Scientist: The target is a HicB family antitoxin from a type II toxin-antitoxin system of Candidatus Mucispirillum faecigallinarum. Its site is an acidic surface of strands, helix and loops, and the binder is an antibody Fv.

Target sequence: MNKMNKLYSYPAIFYKEDDGKYSVIFPDLNGTATYGIDLNDSIRMAIDCLAGVLHGINIDGEQIPEPTELNKITEDIIIDMLDDPHYDKSRVFINIISVNVAEYAEKHFNKSVKKMVTIPRWMADMAESKKLKLSKILQDALKEKLQTT

Starting Fv: VH: DVQLQESGPSLVKPSQTLSLTCSVTGDSGRKMPMSWIRKFPGNRLEYMGYVKSTGKTYYNPSLKSRISITRDTSKNQYYLDLNSVTTEDTATYYCANGNGNYWGQGTLVTVSA VL: DIVLTQSPATLSVTPGNSVSLSCRASQSVDDRLHWYQQKSHESPRLLIKYATTLESGIPSRFSGSGSGTDFTLSINSVETEDFGMYFCQQRYSLPETFGGGTKLEIK

Colleague: The structures are computed, and each outcome comes from comparing predicted interfaces, with nothing measured. H: and L: mark the antibody's heavy and light chains, target residues have no prefix, and numbering runs sequentially along each chain.

Scientist: The first round is H:S28L/H:T54D/H:K56G/H:G98M. What do the original residues do?

Colleague: H:S28 grazes N30, H:T54 rests against E17, H:K56 forms a salt bridge with D18, and the H:G98 backbone hydrogen-bonds to D83. The modelled interface deteriorates sharply, leaving no reliable pose. Removing a positive charge and adding a negative one beside two carboxylates may contribute. The starting design remains the baseline.

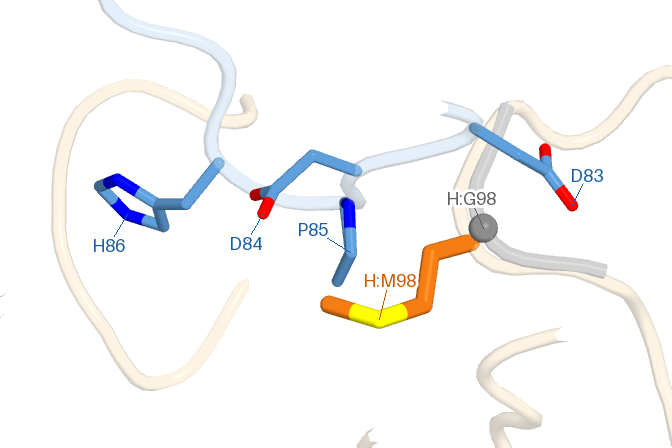
H:G98M laid onto the earlier pose near D83, D84, P85 and H86, with the old side chain gray, the new one orange and target residues blue. Each close-up shows one of several predicted models, with close polar atoms joined by dashes; the text counts only contacts that most of the models share.

Scientist: What about H:P33N, in CDR-H1?

Colleague: The proline lies against D83. With asparagine the modelled interface improves, and this becomes the baseline. H:N33 hydrogen-bonds to D83 through its backbone and to the D83 backbone through its side chain. Nearby, H:R30 gains a salt bridge with D80. Proline lacks a backbone NH, so freeing that donor probably helps.

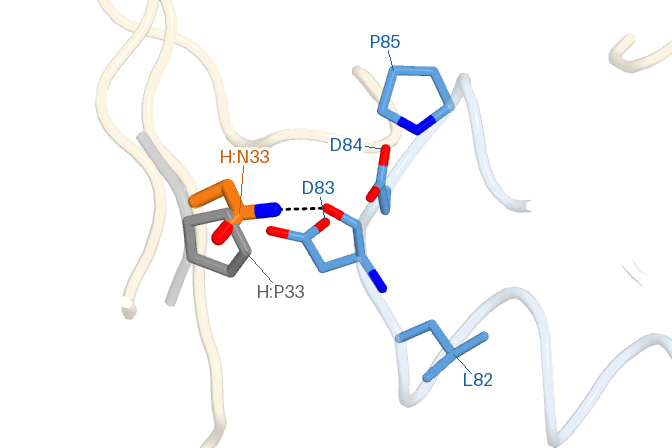
H:P33N beside L82, D83, D84 and P85.

Scientist: And L:R32L, in CDR-L1?

Colleague: The arginine hydrogen-bonds to the backbones of P85 and Y87. The modelled interface is essentially unchanged, so the baseline stays. Leucine finds no lasting contact, while CDR-H1 rearranges its bonds. The arginine's bonds seem dispensable, or are compensated for.

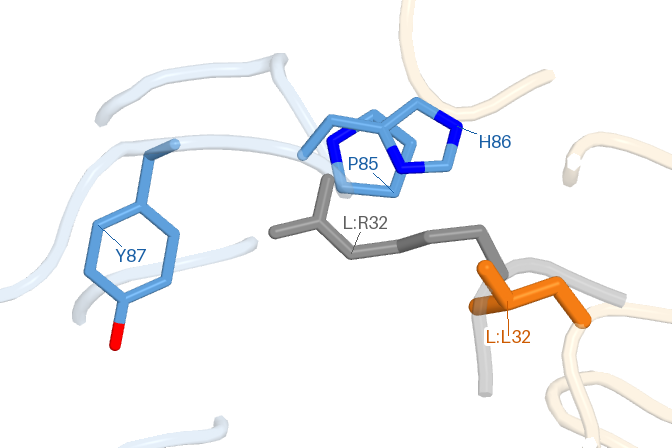
L:R32L near P85, H86 and Y87.

Scientist: How does H:R30Y/H:M32N/H:N33H/L:K49N fare?

Colleague: H:R30 pairs with D80, H:M32 brushes D83, H:N33 bonds to it, and framework residue L:K49 has no stable contact. The modelled interface deteriorates greatly. H:N32 bonds to the L82 backbone and H:H33 leans on D84 and P85, but H:Y30 and L:N49 hold nothing. Losing the D80 bridge and the D83 bonds is a plausible cause.

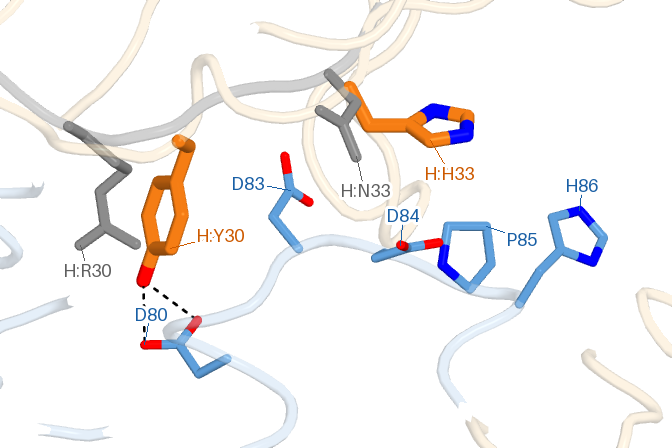
H:R30Y/H:N33H near D80 and D83 to H86, with the old binder laid onto the new pose.

Scientist: What happens with H:N97Y, in CDR-H3?

Colleague: H:N97 sits against D83 and hydrogen-bonds to it. The substitution brings a large deterioration in the modelled interface. Tyrosine makes no persistent contact, the pose shifts, and H:K31 loses its hold on I25, G31 and L82. The ring is probably too bulky to replace a small amide here.

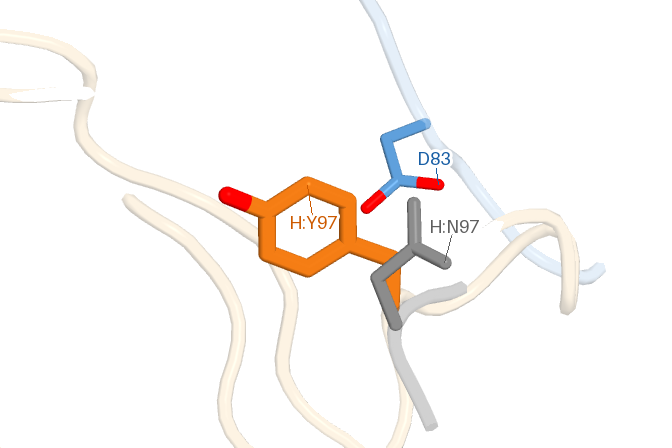
H:N97Y beside D83.

Scientist: Next is H:S28L/H:G29R/H:K31R/L:E55Q.

Colleague: H:S28 and CDR-L2's L:E55 have no steady partners, and H:G29 skims N30, G31 and T32. H:K31 touches I25 and A33 and bonds to the G31 and L82 backbones. The modelled interface improves, and all four substitutions join the baseline. H:R31 keeps the I25 contact and L82 bond, lies against L82, and adds a salt bridge to E17 and a hydrogen bond to S23. H:R29 makes only glancing contacts, and the other two still have no partners. Arginine's broad guanidinium group at H:31 is the likeliest explanation, though this round doesn't isolate it.

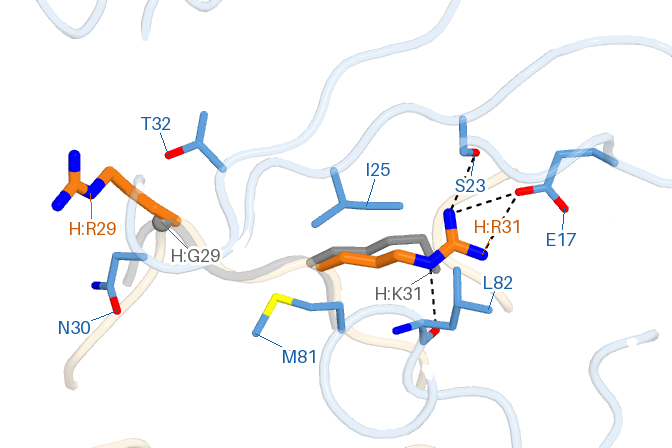
H:K31R/H:G29R among E17, S23, I25, N30, T32, M81 and L82.

Scientist: What about H:R29G/H:R31K/H:N33A/H:N99Q?

Colleague: That reverts both new arginines and replaces two asparagines bonded to D83, of which H:N99 also bonds to the I79 backbone. Here the modelled interface deteriorates markedly. H:K31 has no stable contact and H:G29 only grazes the target. H:A33 and H:Q99 keep their backbone bonds to D83, but glutamine bonds to D80 instead of I79. Losing the H:R31 network may matter, although the effects can't be separated.

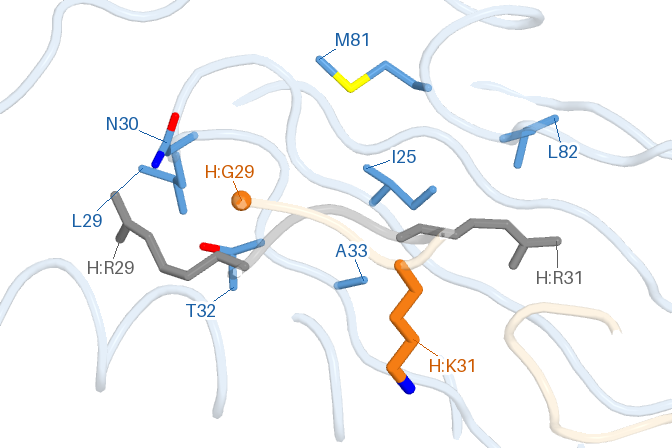
H:R31K/H:R29G near I25, N30, A33, M81 and L82.

Scientist: And L:E96T alone, in CDR-L3?

Colleague: The glutamate touches H86 and hydrogen-bonds to it. The modelled interface deteriorates severely. Threonine has no lasting contact, and the antibody takes a different pose. It is probably too short to reach the histidine, which may help orient the Fv.

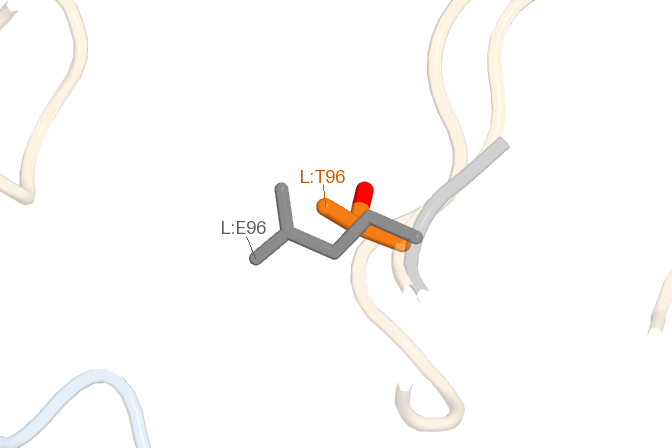
L:E96T with the old binder laid onto the new pose and no target residue close enough to draw.

Scientist: What does H:G98K do?

Colleague: The glycine bonds to D83 through its backbone. With lysine, the modelled interface deteriorates steeply. The new side chain presses on D83 and D84 without forming a salt bridge, the pose shifts, and L:L94 and L:E96 lose H86. Space or backbone flexibility seems to matter more here than complementary charge.

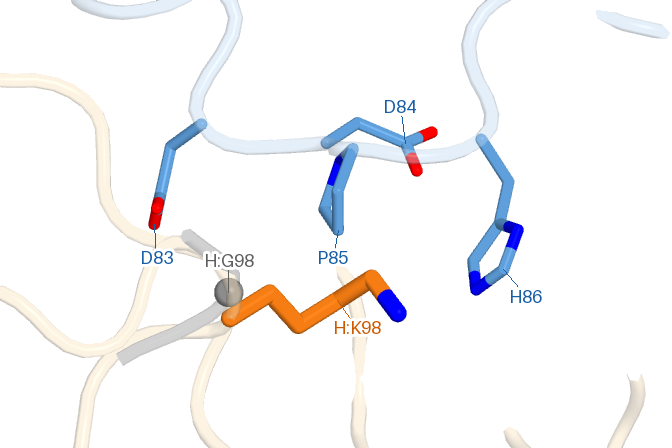
H:G98K beside D83, D84, P85 and H86.

Scientist: Then comes H:R31K/H:M32F/H:G98L/L:R91K.

Colleague: H:R31 spans E17, S23, I25 and L82, while H:M32 and H:G98 meet D83. L:R91 rests on P85 and bonds to H86 through its backbone. The modelled interface deteriorates. In a different pose, H:K31 makes a backbone bond with A33, H:F32 covers G31 and T32, H:L98 has no steady partner, and L:K91 pairs with D80 and D83. The new salt bridges apparently don't repay what is lost.

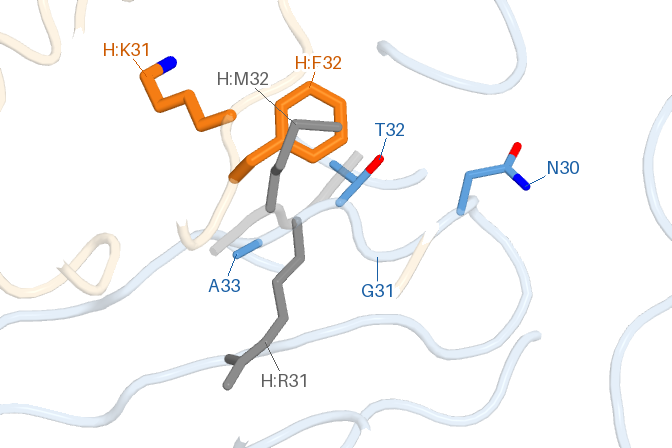
H:R31K/H:M32F near N30, G31, T32 and A33, with the old binder laid onto the new pose.

Scientist: And H:D27K/H:R31S/H:G98L/L:R91K?

Colleague: H:D27 hydrogen-bonds to N30, and the others make the contacts just described. A large deterioration of the modelled interface follows. The pose changes again: H:K27 pairs with E62, H:S31 bonds to the A33 backbone, and H:L98 and L:K91 meet D83. Serine presumably can't span what arginine does, and losing the glycine may add to the cost.

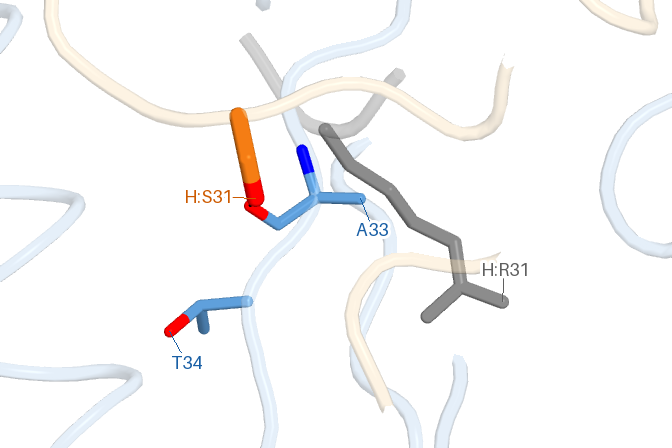
H:R31S near A33 and T34, with the old binder laid onto the new pose.

Scientist: How about H:R29G/H:M32F/H:T54D/H:G98M?

Colleague: H:R29 and H:M32 touch the target lightly, H:T54 in CDR-H2 lies against E17, and H:G98 bonds to D83. The modelled interface deteriorates in this round. H:G29 gains a backbone bond with A33, and H:F32 only brushes D83. H:M98 keeps its backbone bond and touches D83 to P85, but light-chain contacts with H86 are lost. H:D54 sits close to E17 and D18, so charge repulsion and added bulk may both contribute.

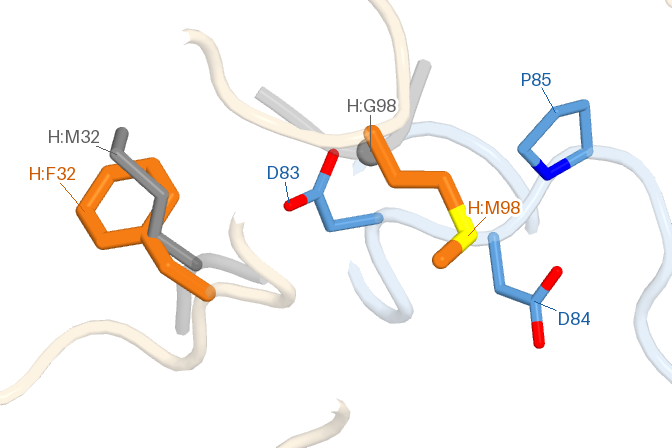
H:G98M/H:M32F beside D83, D84 and P85.

Scientist: What comes of H:D27Y/H:N33K/H:G98Y/L:L94S?

Colleague: H:D27 bonds to N30, H:N33 and H:G98 bond to D83, and L:L94 leans on H86. The modelled interface deteriorates drastically. No pose is dependable enough to show why, though disturbing several anchors at once could account for it.

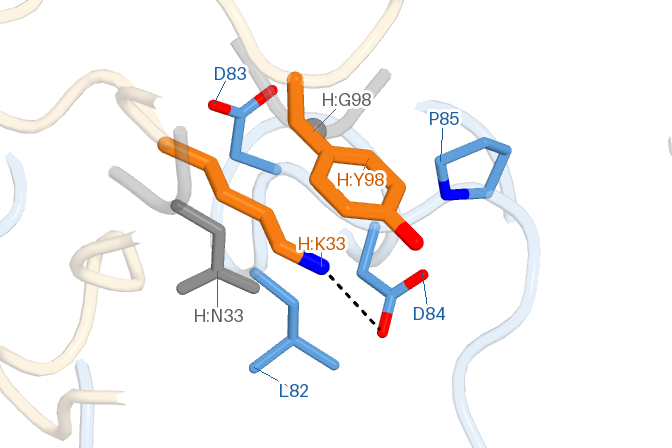
H:N33K/H:G98Y near L82, D83, D84 and P85.

Scientist: And H:N99R, in CDR-H3?

Colleague: The asparagine bonds to the I79 backbone and holds D83. With arginine the modelled interface deteriorates, despite a new salt bridge to D83 and a bond to the D80 backbone. The I79 bond disappears, H:R31 leaves I25, and L:R91 loses its bond to H86. Fitting the longer side chain probably unsettles these other contacts.

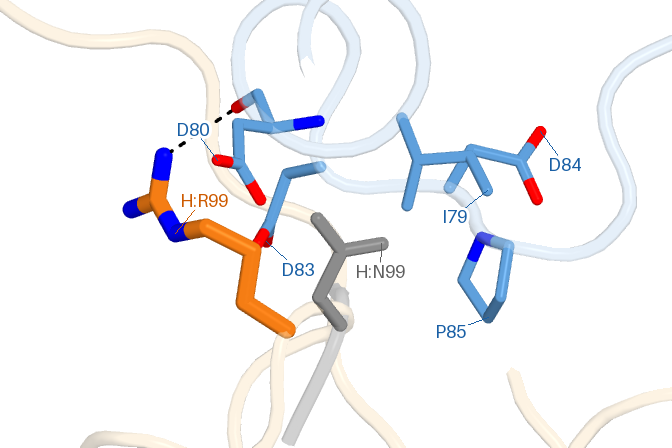
H:N99R among I79, D80, D83, D84 and P85.

Scientist: What about H:N33A on its own?

Colleague: H:N33 bonds to D83 through both backbone and side chain. The modelled interface holds about level, and the baseline keeps asparagine. Alanine retains the backbone bond and touches P85. The pose shifts, H:R30 loses D80, and H:R31 trades E17 and S23 for G31, A33 and M81. This suggests that the backbone NH at H:33 matters more than the side-chain amide.

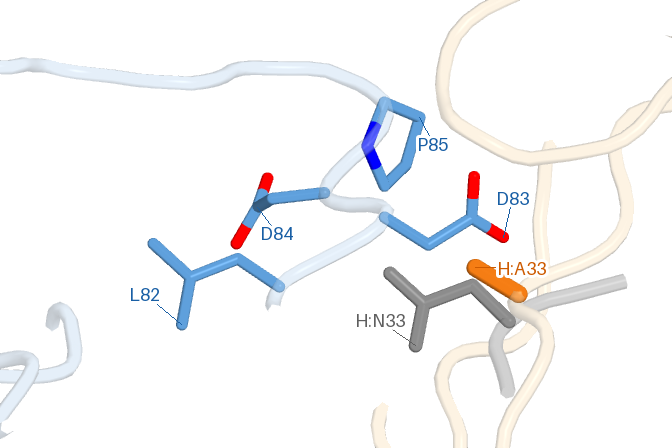
H:N33A beside L82, D83, D84 and P85.

Scientist: Which design comes out best overall?

Colleague: The one carrying H:S28L/H:G29R/H:K31R/H:P33N/L:E55Q. Its interface is confidently predicted and greatly improved over the start.

Final Fv: VH: DVQLQESGPSLVKPSQTLSLTCSVTGDLRRRMNMSWIRKFPGNRLEYMGYVKSTGKTYYNPSLKSRISITRDTSKNQYYLDLNSVTTEDTATYYCANGNGNYWGQGTLVTVSA VL: DIVLTQSPATLSVTPGNSVSLSCRASQSVDDRLHWYQQKSHESPRLLIKYATTLQSGIPSRFSGSGSGTDFTLSINSVETEDFGMYFCQQRYSLPETFGGGTKLEIK

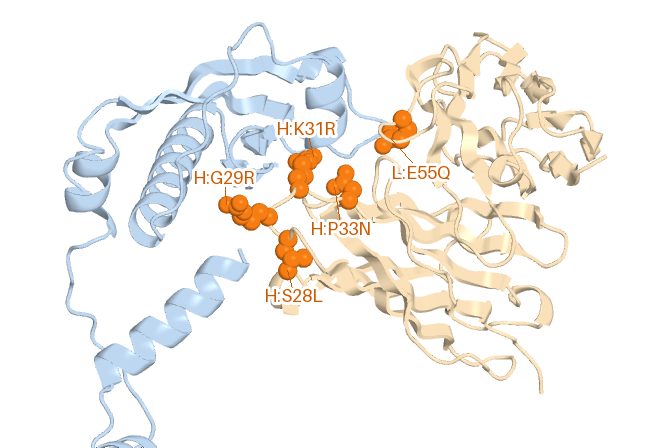
The final complex, with the target pale blue, the binder pale orange and side chains that differ from the start as orange spheres.

Scientist: So what does this target want from a binder?

Colleague: The predictions favor compact hydrogen-bond donors around D83: asparagines at H:97 and H:99, glycine at H:98, and a small residue with a free backbone NH at H:33. They favor arginine at H:31, where it can reach E17 and S23 while lying against I25 and L82. Positive charges at H:30, H:52 and H:56 meet D80, D84 and D18. On the light chain, L:Y50 covers I79, L:R91 rests on P85, and L:L94 and the hydrogen-bonding L:E96 hold H86.

They argue against proline at H:33, larger side chains at H:97 to H:99, shortening L:E96, and probably an acidic residue beside E17 and D18. Even on this acidic surface, added positive charge is expected to help only where it fits without displacing existing contacts.